Q: How does an antibody grip a helical surface where acidic side chains, which are costly to pull out of water, sit among small hydrophobic ones? The target is an HD domain-containing protein from Alphaproteobacteria, possibly just one domain, and the binder is an antibody Fv.

Target: MADRQDHSGMAALSICEALLLAIKDRELLPEHEIVGVLHDAAAVHETAVGNNDEKDMHQAAAVLINKIIASGYRVRQ

Starting Fv: VH: QVQLVQSGAEVKKPGASVKVSCKAFGYTFDVRFMHWVRQAPGQGLEWVGWIHVRRNATRYAQKFQGRVTMTRDTSISTAYMELSRLRSDDTAVYYCAREEYTPEGIYLSWGQGTMVTVSS VL: DIQMTQSPSSVSASVGDRVTIACQASQYIDDFLNWYQQRPGKAPQLLIYKASSLESGVPSRFSGSGSGTDFTLTINSLQPEDFATYYCQQSLMTRLTFGGGTKLEIK

Here is the predicted structure of the unmutated complex.
Amino acid sequence: MADRQDHSGMAALSICEALLLAIKDRELLPEHEIVGVLHDAAAVHETAVGNNDEKDMHQAAAVLINKIIASGYRVRQ
Amino acid sequence: QVQLVQSGAEVKKPGASVKVSCKAFGYTFDVRFMHWVRQAPGQGLEWVGWIHVRRNATRYAQKFQGRVTMTRDTSISTAYMELSRLRSDDTAVYYCAREEYTPEGIYLSWGQGTMVTVSS
Amino acid sequence: DIQMTQSPSSVSASVGDRVTIACQASQYIDDFLNWYQQRPGKAPQLLIYKASSLESGVPSRFSGSGSGTDFTLTINSLQPEDFATYYCQQSLMTRLTFGGGTKLEIK
């Protein structure tokens, strides 16, 4: 159960990293728009409703997305 | 480079409402989050809430729920904050602050502030 | 919410002095911390972003350090224009939280 979710999450993050770098490298969006898109995604998690466990998970996701911004769109660090 | 110009000072009686405007000048109207932050005389900075200009979505600090409304008019690049049922402890300078996005981080650019005085 | 605790609340210093201001977050915020300078009667202005990066035009006598939960703003060789109030602000979450401020006064 947990191992399947870990693999899907790892794959999703790797795909997102590759896409973000491609968008940046091909100049498909200005970089301030890429940062803005990621910040909007983090904000969805920040405003999510739920019990304390669900809110903790959402906060962790928001933190991870902000780290992606800071790392130049690379997830592994 | 980014300039936010706020409406002028207001003097209000308790129980009244105030609506402060914040107009964005230049290339920068493509605003996502616009925050409102207030500062009572001699005190620190207190977050009131934000409006996401593109989505027209809002989030308010718990203290202000039910008394504050944030809106915007994209045709004139202007955001608004309206605070109702004013009391003396609402006396403060009210700032709008725009999020700036860079690869190295996210930070705020501030308007000049609007003094709102609530006195009986 | 991420609470920011700033110390000291005020400090008296002379031109030429070195001043250190501390900011502590209630949870890990990595390096997502900004510092703002507020001169009397003026709006806050960005001084340092991402804990240690100086905003364009900020003199090199300002420096920031820290990561995680503990952060420091240092001003070397104070100048008359540095007498102001300083605020830290976490930039991790969209709900803004600020430190309580440090008022730097001339001695």

A: In general, it needs partners for the charges and nonpolar surface for the patches between them. The structures and effects discussed here are all computed predictions about the interface, not measurements. Binder residues are marked HC (heavy chain) or LC (light chain) and numbered sequentially along each. Every mutant is built on the best design so far, the template.

Q: What does HC R32T, in CDR-H1, do?

A: Predicted affinity decreases sharply. The arginine forms salt bridges with target E33 and D40 and lies against G36 and V37. Short, neutral threonine cannot replace those bridges, which probably explains why no reliable pose emerges.

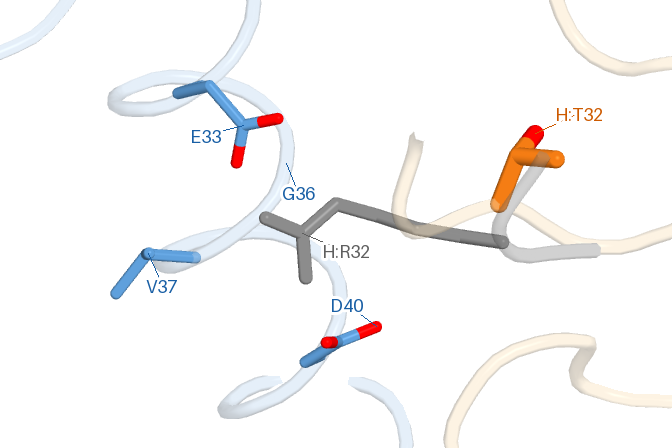
HC R32T laid onto the template's pose near target E33, G36, V37 and D40, with the old side chain gray, the new one orange and target residues blue. Dashes in these pictures mark polar contacts in a single prediction; the text follows the consensus of the predictions, so the two can differ.

Q: What about HC Y101M with LC F32Y and R95I?

A: This mutant is far less likely to bind, by the model, and its placement is uncertain. In the template, HC Y101 covers target H32, V35, G36 and H39, LC F32 meets target N66, K67 and A70, and LC R95 grazes target E46. Losing the broad CDR-H3 ring may matter, but the substitutions cannot be separated.

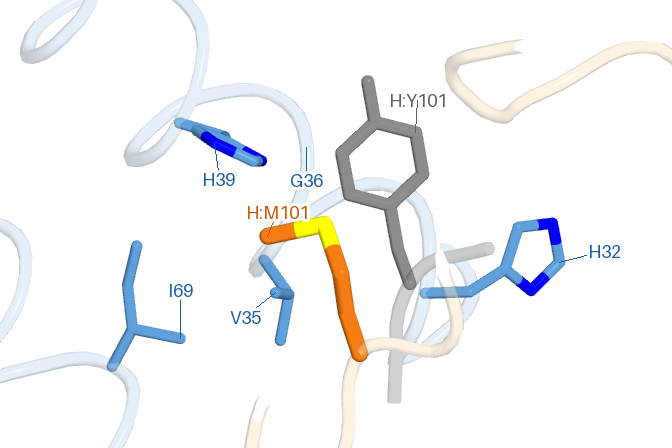
HC Y101M beside target H32, V35, G36, H39 and I69.

Q: And a ring in CDR-H1, with HC R32Y?

A: Predicted affinity decreases, and no clear pose forms. Tyrosine offers bulk but, like threonine, no positive charge, suggesting that target E33 and D40 need a charged partner.

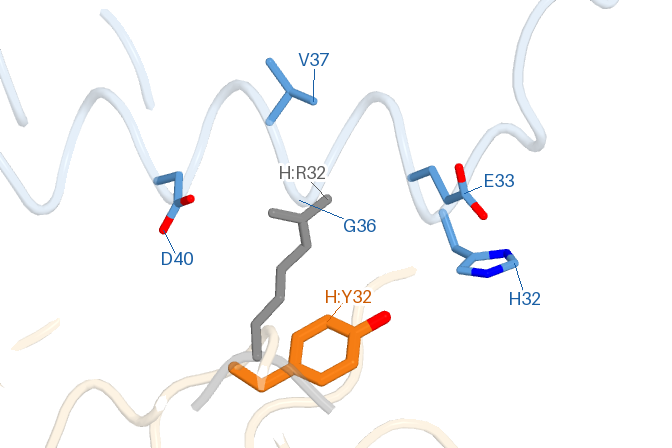
HC R32Y with target H32, E33, G36, V37 and D40.

Q: How does HC Y101Q fare with LC L92Y and M93H?

A: The model makes it much less likely to bind, with no settled pose. It removes the HC Y101 ring, the LC L92 side chain against target V63 and N66, and the LC M93 side chain against target E46. Any of these could be responsible.

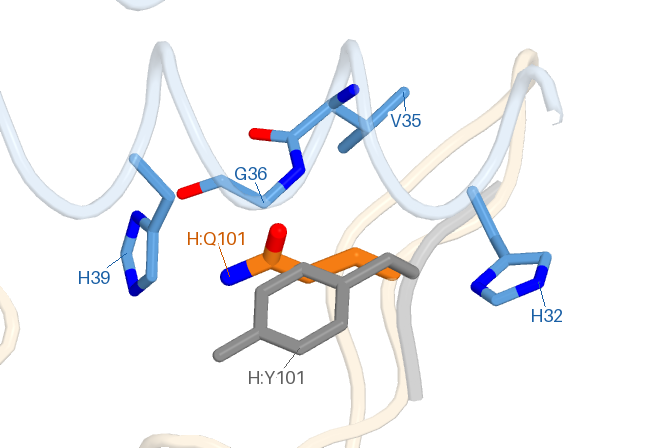
HC Y101Q laid onto the template's pose by target H32, V35, G36 and H39.

Q: What happens with LC D30E, K50Y and R95D?

A: Predicted affinity decreases, leaving the pose unresolved. In the template, LC D30 brushes target K67, and LC K50 hydrogen-bonds to the backbone of target A70. Losing that lysine could hurt, as could placing the acidic LC D95 near target E46.

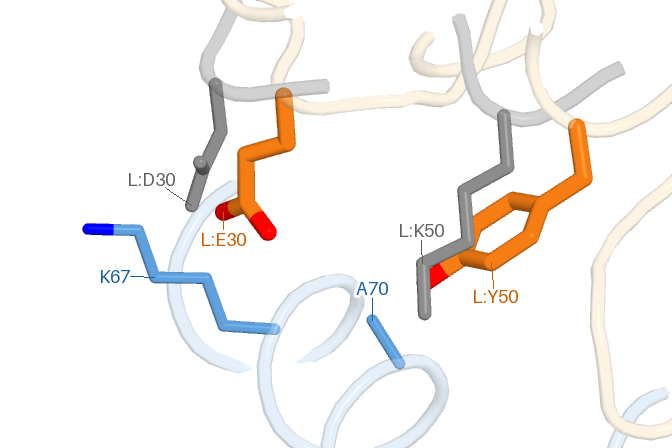
LC D30E and K50Y near target K67 and A70.

Q: And HC D30G, R54K and Y101F together?

A: Binding is far less likely, by the model, which finds no dependable pose. The template's HC R54 pairs with target E33, while HC D30 has no lasting contact. Lysine keeps the charge and phenylalanine the ring, so shorter reach, the missing hydroxyl or glycine's flexibility might be at fault.

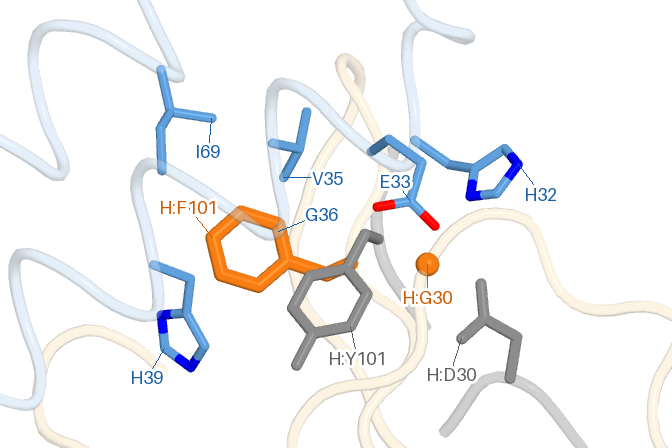
HC Y101F and D30G laid onto the template's pose, with target H32, E33, V35, G36, H39 and I69.

Q: What does HC D30H do alone?

A: Predicted affinity decreases, and the pose becomes uncertain. Contacts do not explain this, since the aspartate has no steady partner on the target. It may help shape the loop carrying HC R32.

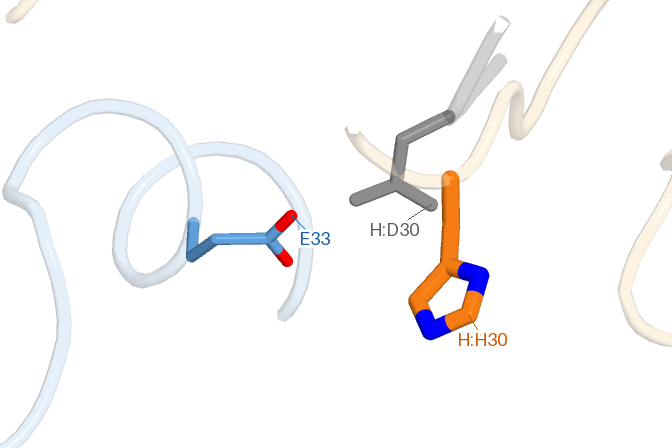
HC D30H near target E33.

Q: What about LC M93N in CDR-L3?

A: Predicted affinity is essentially unchanged, so the template stays. Asparagine rests against target E46 as methionine does, though LC K50 loses its hydrogen bond to target A70.

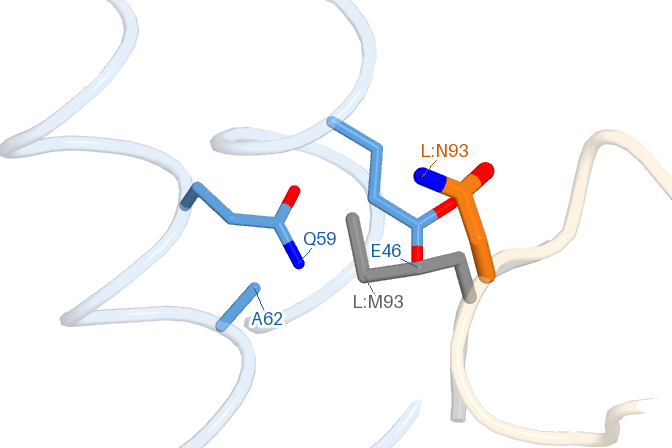
LC M93N with target E46, Q59 and A62.

Q: And LC R95K?

A: It is about as likely to bind, by the model, and is not kept. Either positive side chain only skims target E46. HC W50 gains contact with target T47, without evident benefit.

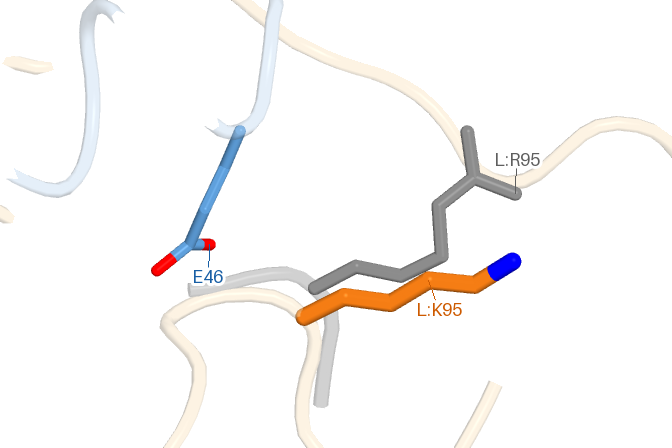
LC R95K beside target E46.

Q: What comes of HC R55L and A57L with LC R95H?

A: Predicted affinity increases, and this becomes the template. In CDR-H2, HC L57 reaches target A43, V44 and T47, where alanine had no steady contact. HC L55 gives up a salt bridge to target D40, and LC H95 makes no lasting contact.

The pose shifts too. HC W50 settles against target A43 and T47, and HC R32 hydrogen-bonds to the backbone of target G36, while the losses include HC R54's bridge to target E33. Covering the largely nonpolar patch plausibly outweighs those losses, though no single substitution can be credited.

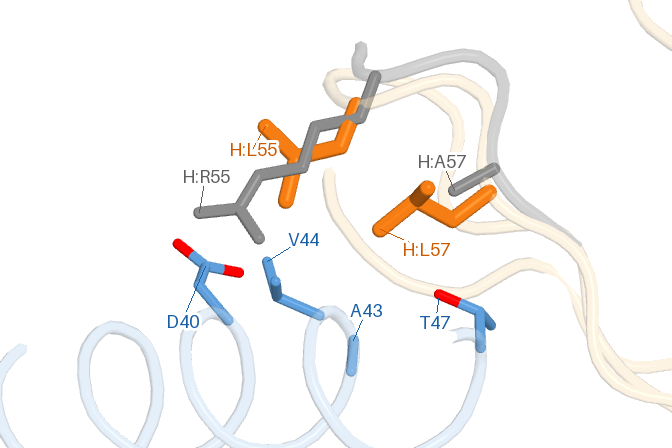
HC A57L and R55L near target D40, A43, V44 and T47, with the old binder laid onto the new pose.

Q: How does HC P103T, in CDR-H3, compare?

A: Predicted affinity holds about level, and proline stays. Threonine keeps the contact with target H32 and adds a backbone hydrogen bond to it, but HC Y101 loses touch with target V35. The two effects may cancel.

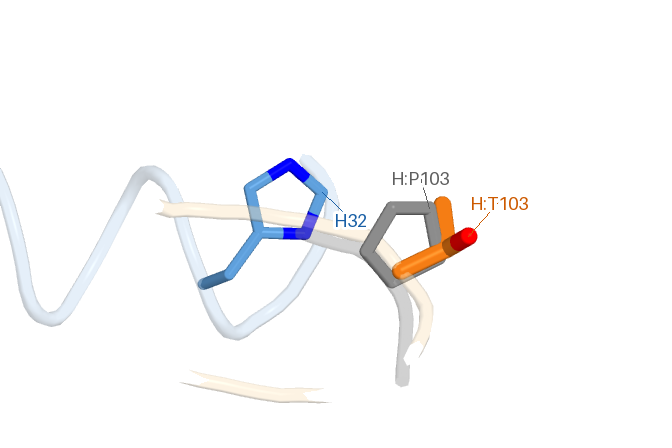
HC P103T beside target H32.

Q: What about HC F33M and I106L with LC S91T?

A: This mutant is far less likely to bind, by the model, and lacks a clear pose. In the template, HC F33 lies against target H39 and A43, HC I106 meets target V35, and LC S91 grazes target H39. Flexible methionine may be a poor replacement for a flat ring, but its effect is not isolated.

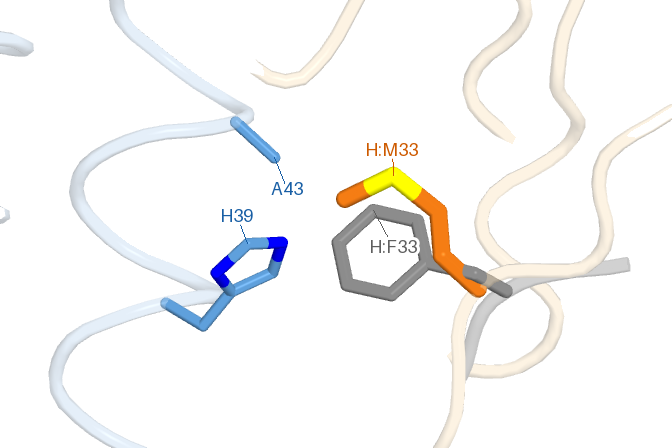
HC F33M with target H39 and A43.

Q: And LC D30S in CDR-L1?

A: It is more likely to bind, by the model, and is carried forward. Serine nestles against target A70, which aspartate only brushed, although HC Y101 loses contact with target V35. A small neutral group is probably easier than a charge to place beside alanine's methyl.

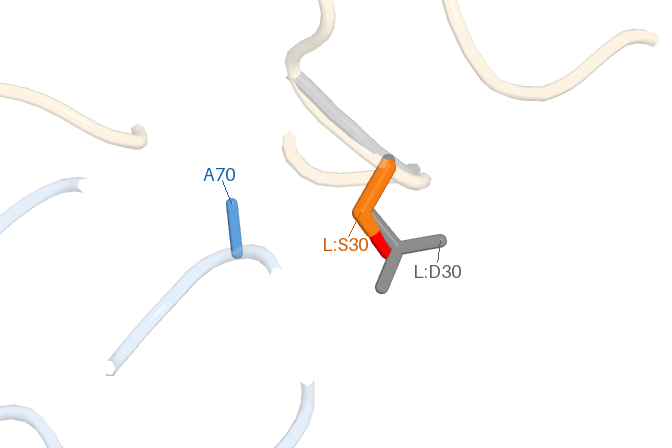
LC D30S beside target A70.

Q: What does reversing a CDR-H3 charge with HC E99R do?

A: Predicted affinity increases, and arginine joins the template. Direct contacts leave this unexplained: both residues only skim target H39, and HC L55 loses contact with target D40. The positive charge may suit this acidic surface at longer range.

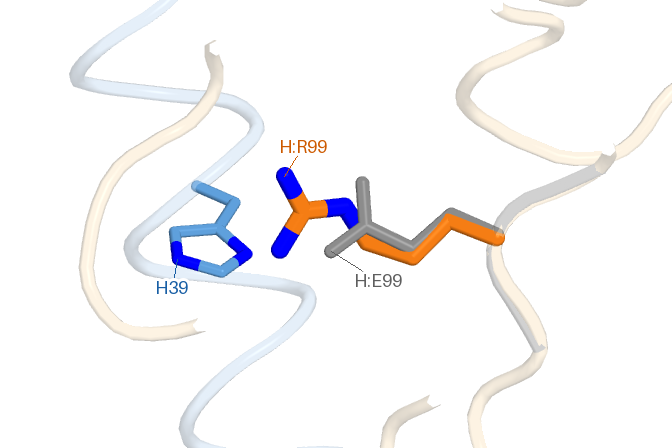
HC E99R near target H39.

Q: How about HC R59T with LC Y28I and S91N?

A: Predicted affinity hardly moves, so the template stands. HC T59 forfeits the salt bridge that arginine now makes with target E46, LC I28 touches target A70 less than tyrosine does, and LC N91 stays marginal to target H39. Those lost contacts seem dispensable, unless the substitutions offset one another.

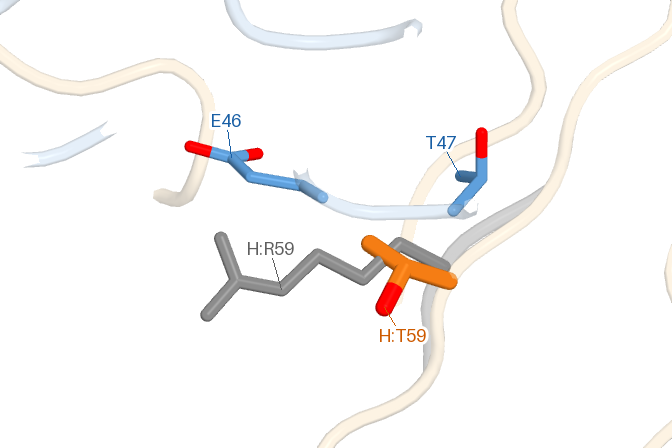
HC R59T with target E46 and T47.

Q: And LC S30Y?

A: Predicted affinity decreases steeply. Tyrosine hydrogen-bonds to the backbone of target A70 and S71 and lies against S71 and G72. However, LC Y28 loses target A70, and LC F32 loses target I69. The bulky ring seems to gain its contacts at its neighbours' expense.

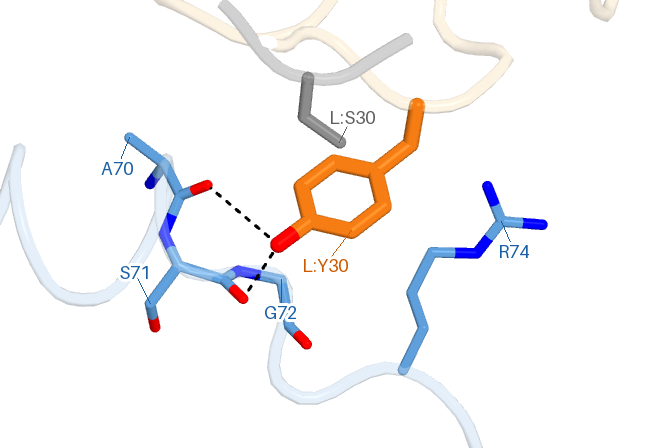
LC S30Y with target A70, S71, G72 and R74.

Q: What about HC T28P and F33L with LC S30D?

A: By the model, it is much less likely to bind. HC L33 loses the ring's contacts with target H39 and A43. LC D30 still meets target A70 but undoes a favorable substitution, and HC position 28 has no steady contact either way. The lost ring is a plausible contributor.

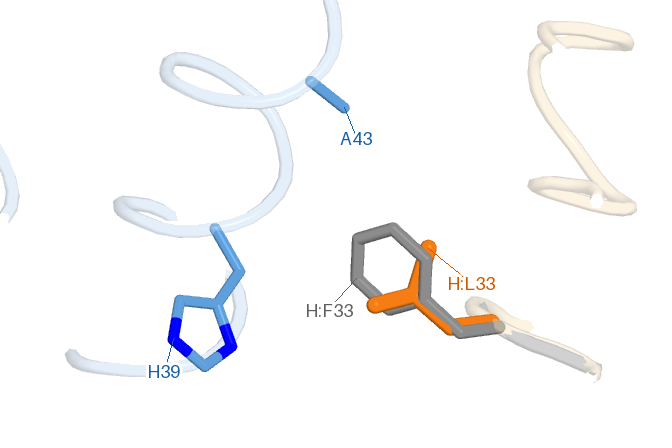
HC F33L near target H39 and A43.

Q: Which design is best overall?

A: The one carrying HC R55L, A57L and E99R with LC D30S and R95H. Its predicted interface is well defined, and the model makes it far more likely to bind than the start.

Its sequence is: VH: QVQLVQSGAEVKKPGASVKVSCKAFGYTFDVRFMHWVRQAPGQGLEWVGWIHVRLNLTRYAQKFQGRVTMTRDTSISTAYMELSRLRSDDTAVYYCARREYTPEGIYLSWGQGTMVTVSS VL: DIQMTQSPSSVSASVGDRVTIACQASQYISDFLNWYQQRPGKAPQLLIYKASSLESGVPSRFSGSGSGTDFTLTINSLQPEDFATYYCQQSLMTHLTFGGGTKLEIK

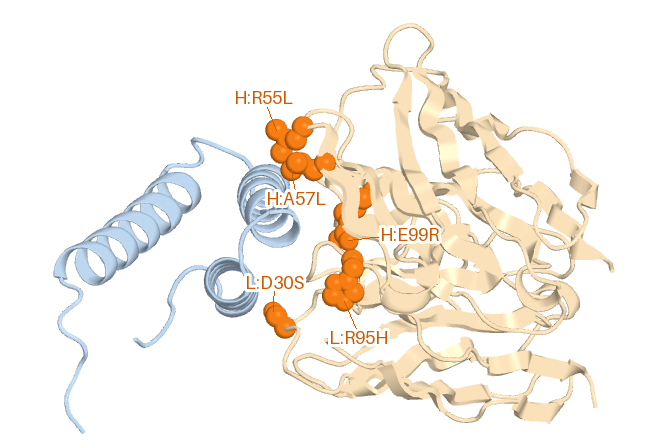
The whole final complex, with the target pale blue, the binder pale orange and side chains that differ from the start as orange spheres.

Q: So what does this target want from a binder?

A: The predictions favor arginine at HC 32, bridging target E33 and D40, with hydrogen bonds from HC H52 to target D40 and from LC T94 to target E46. They also favor arginine over glutamate at HC 99, and a small neutral serine at LC 30 against target A70.

On the weaker evidence of combined substitutions, they favor aromatic HC F33 and Y101 around target H39, and hydrophobic HC L57 alongside HC W50 over the patch at target A43, V44 and T47. They argue against neutralizing HC R32, replacing HC D30, F33 or Y101, or putting an acid or a bulky ring at LC 30, even one that adds hydrogen bonds.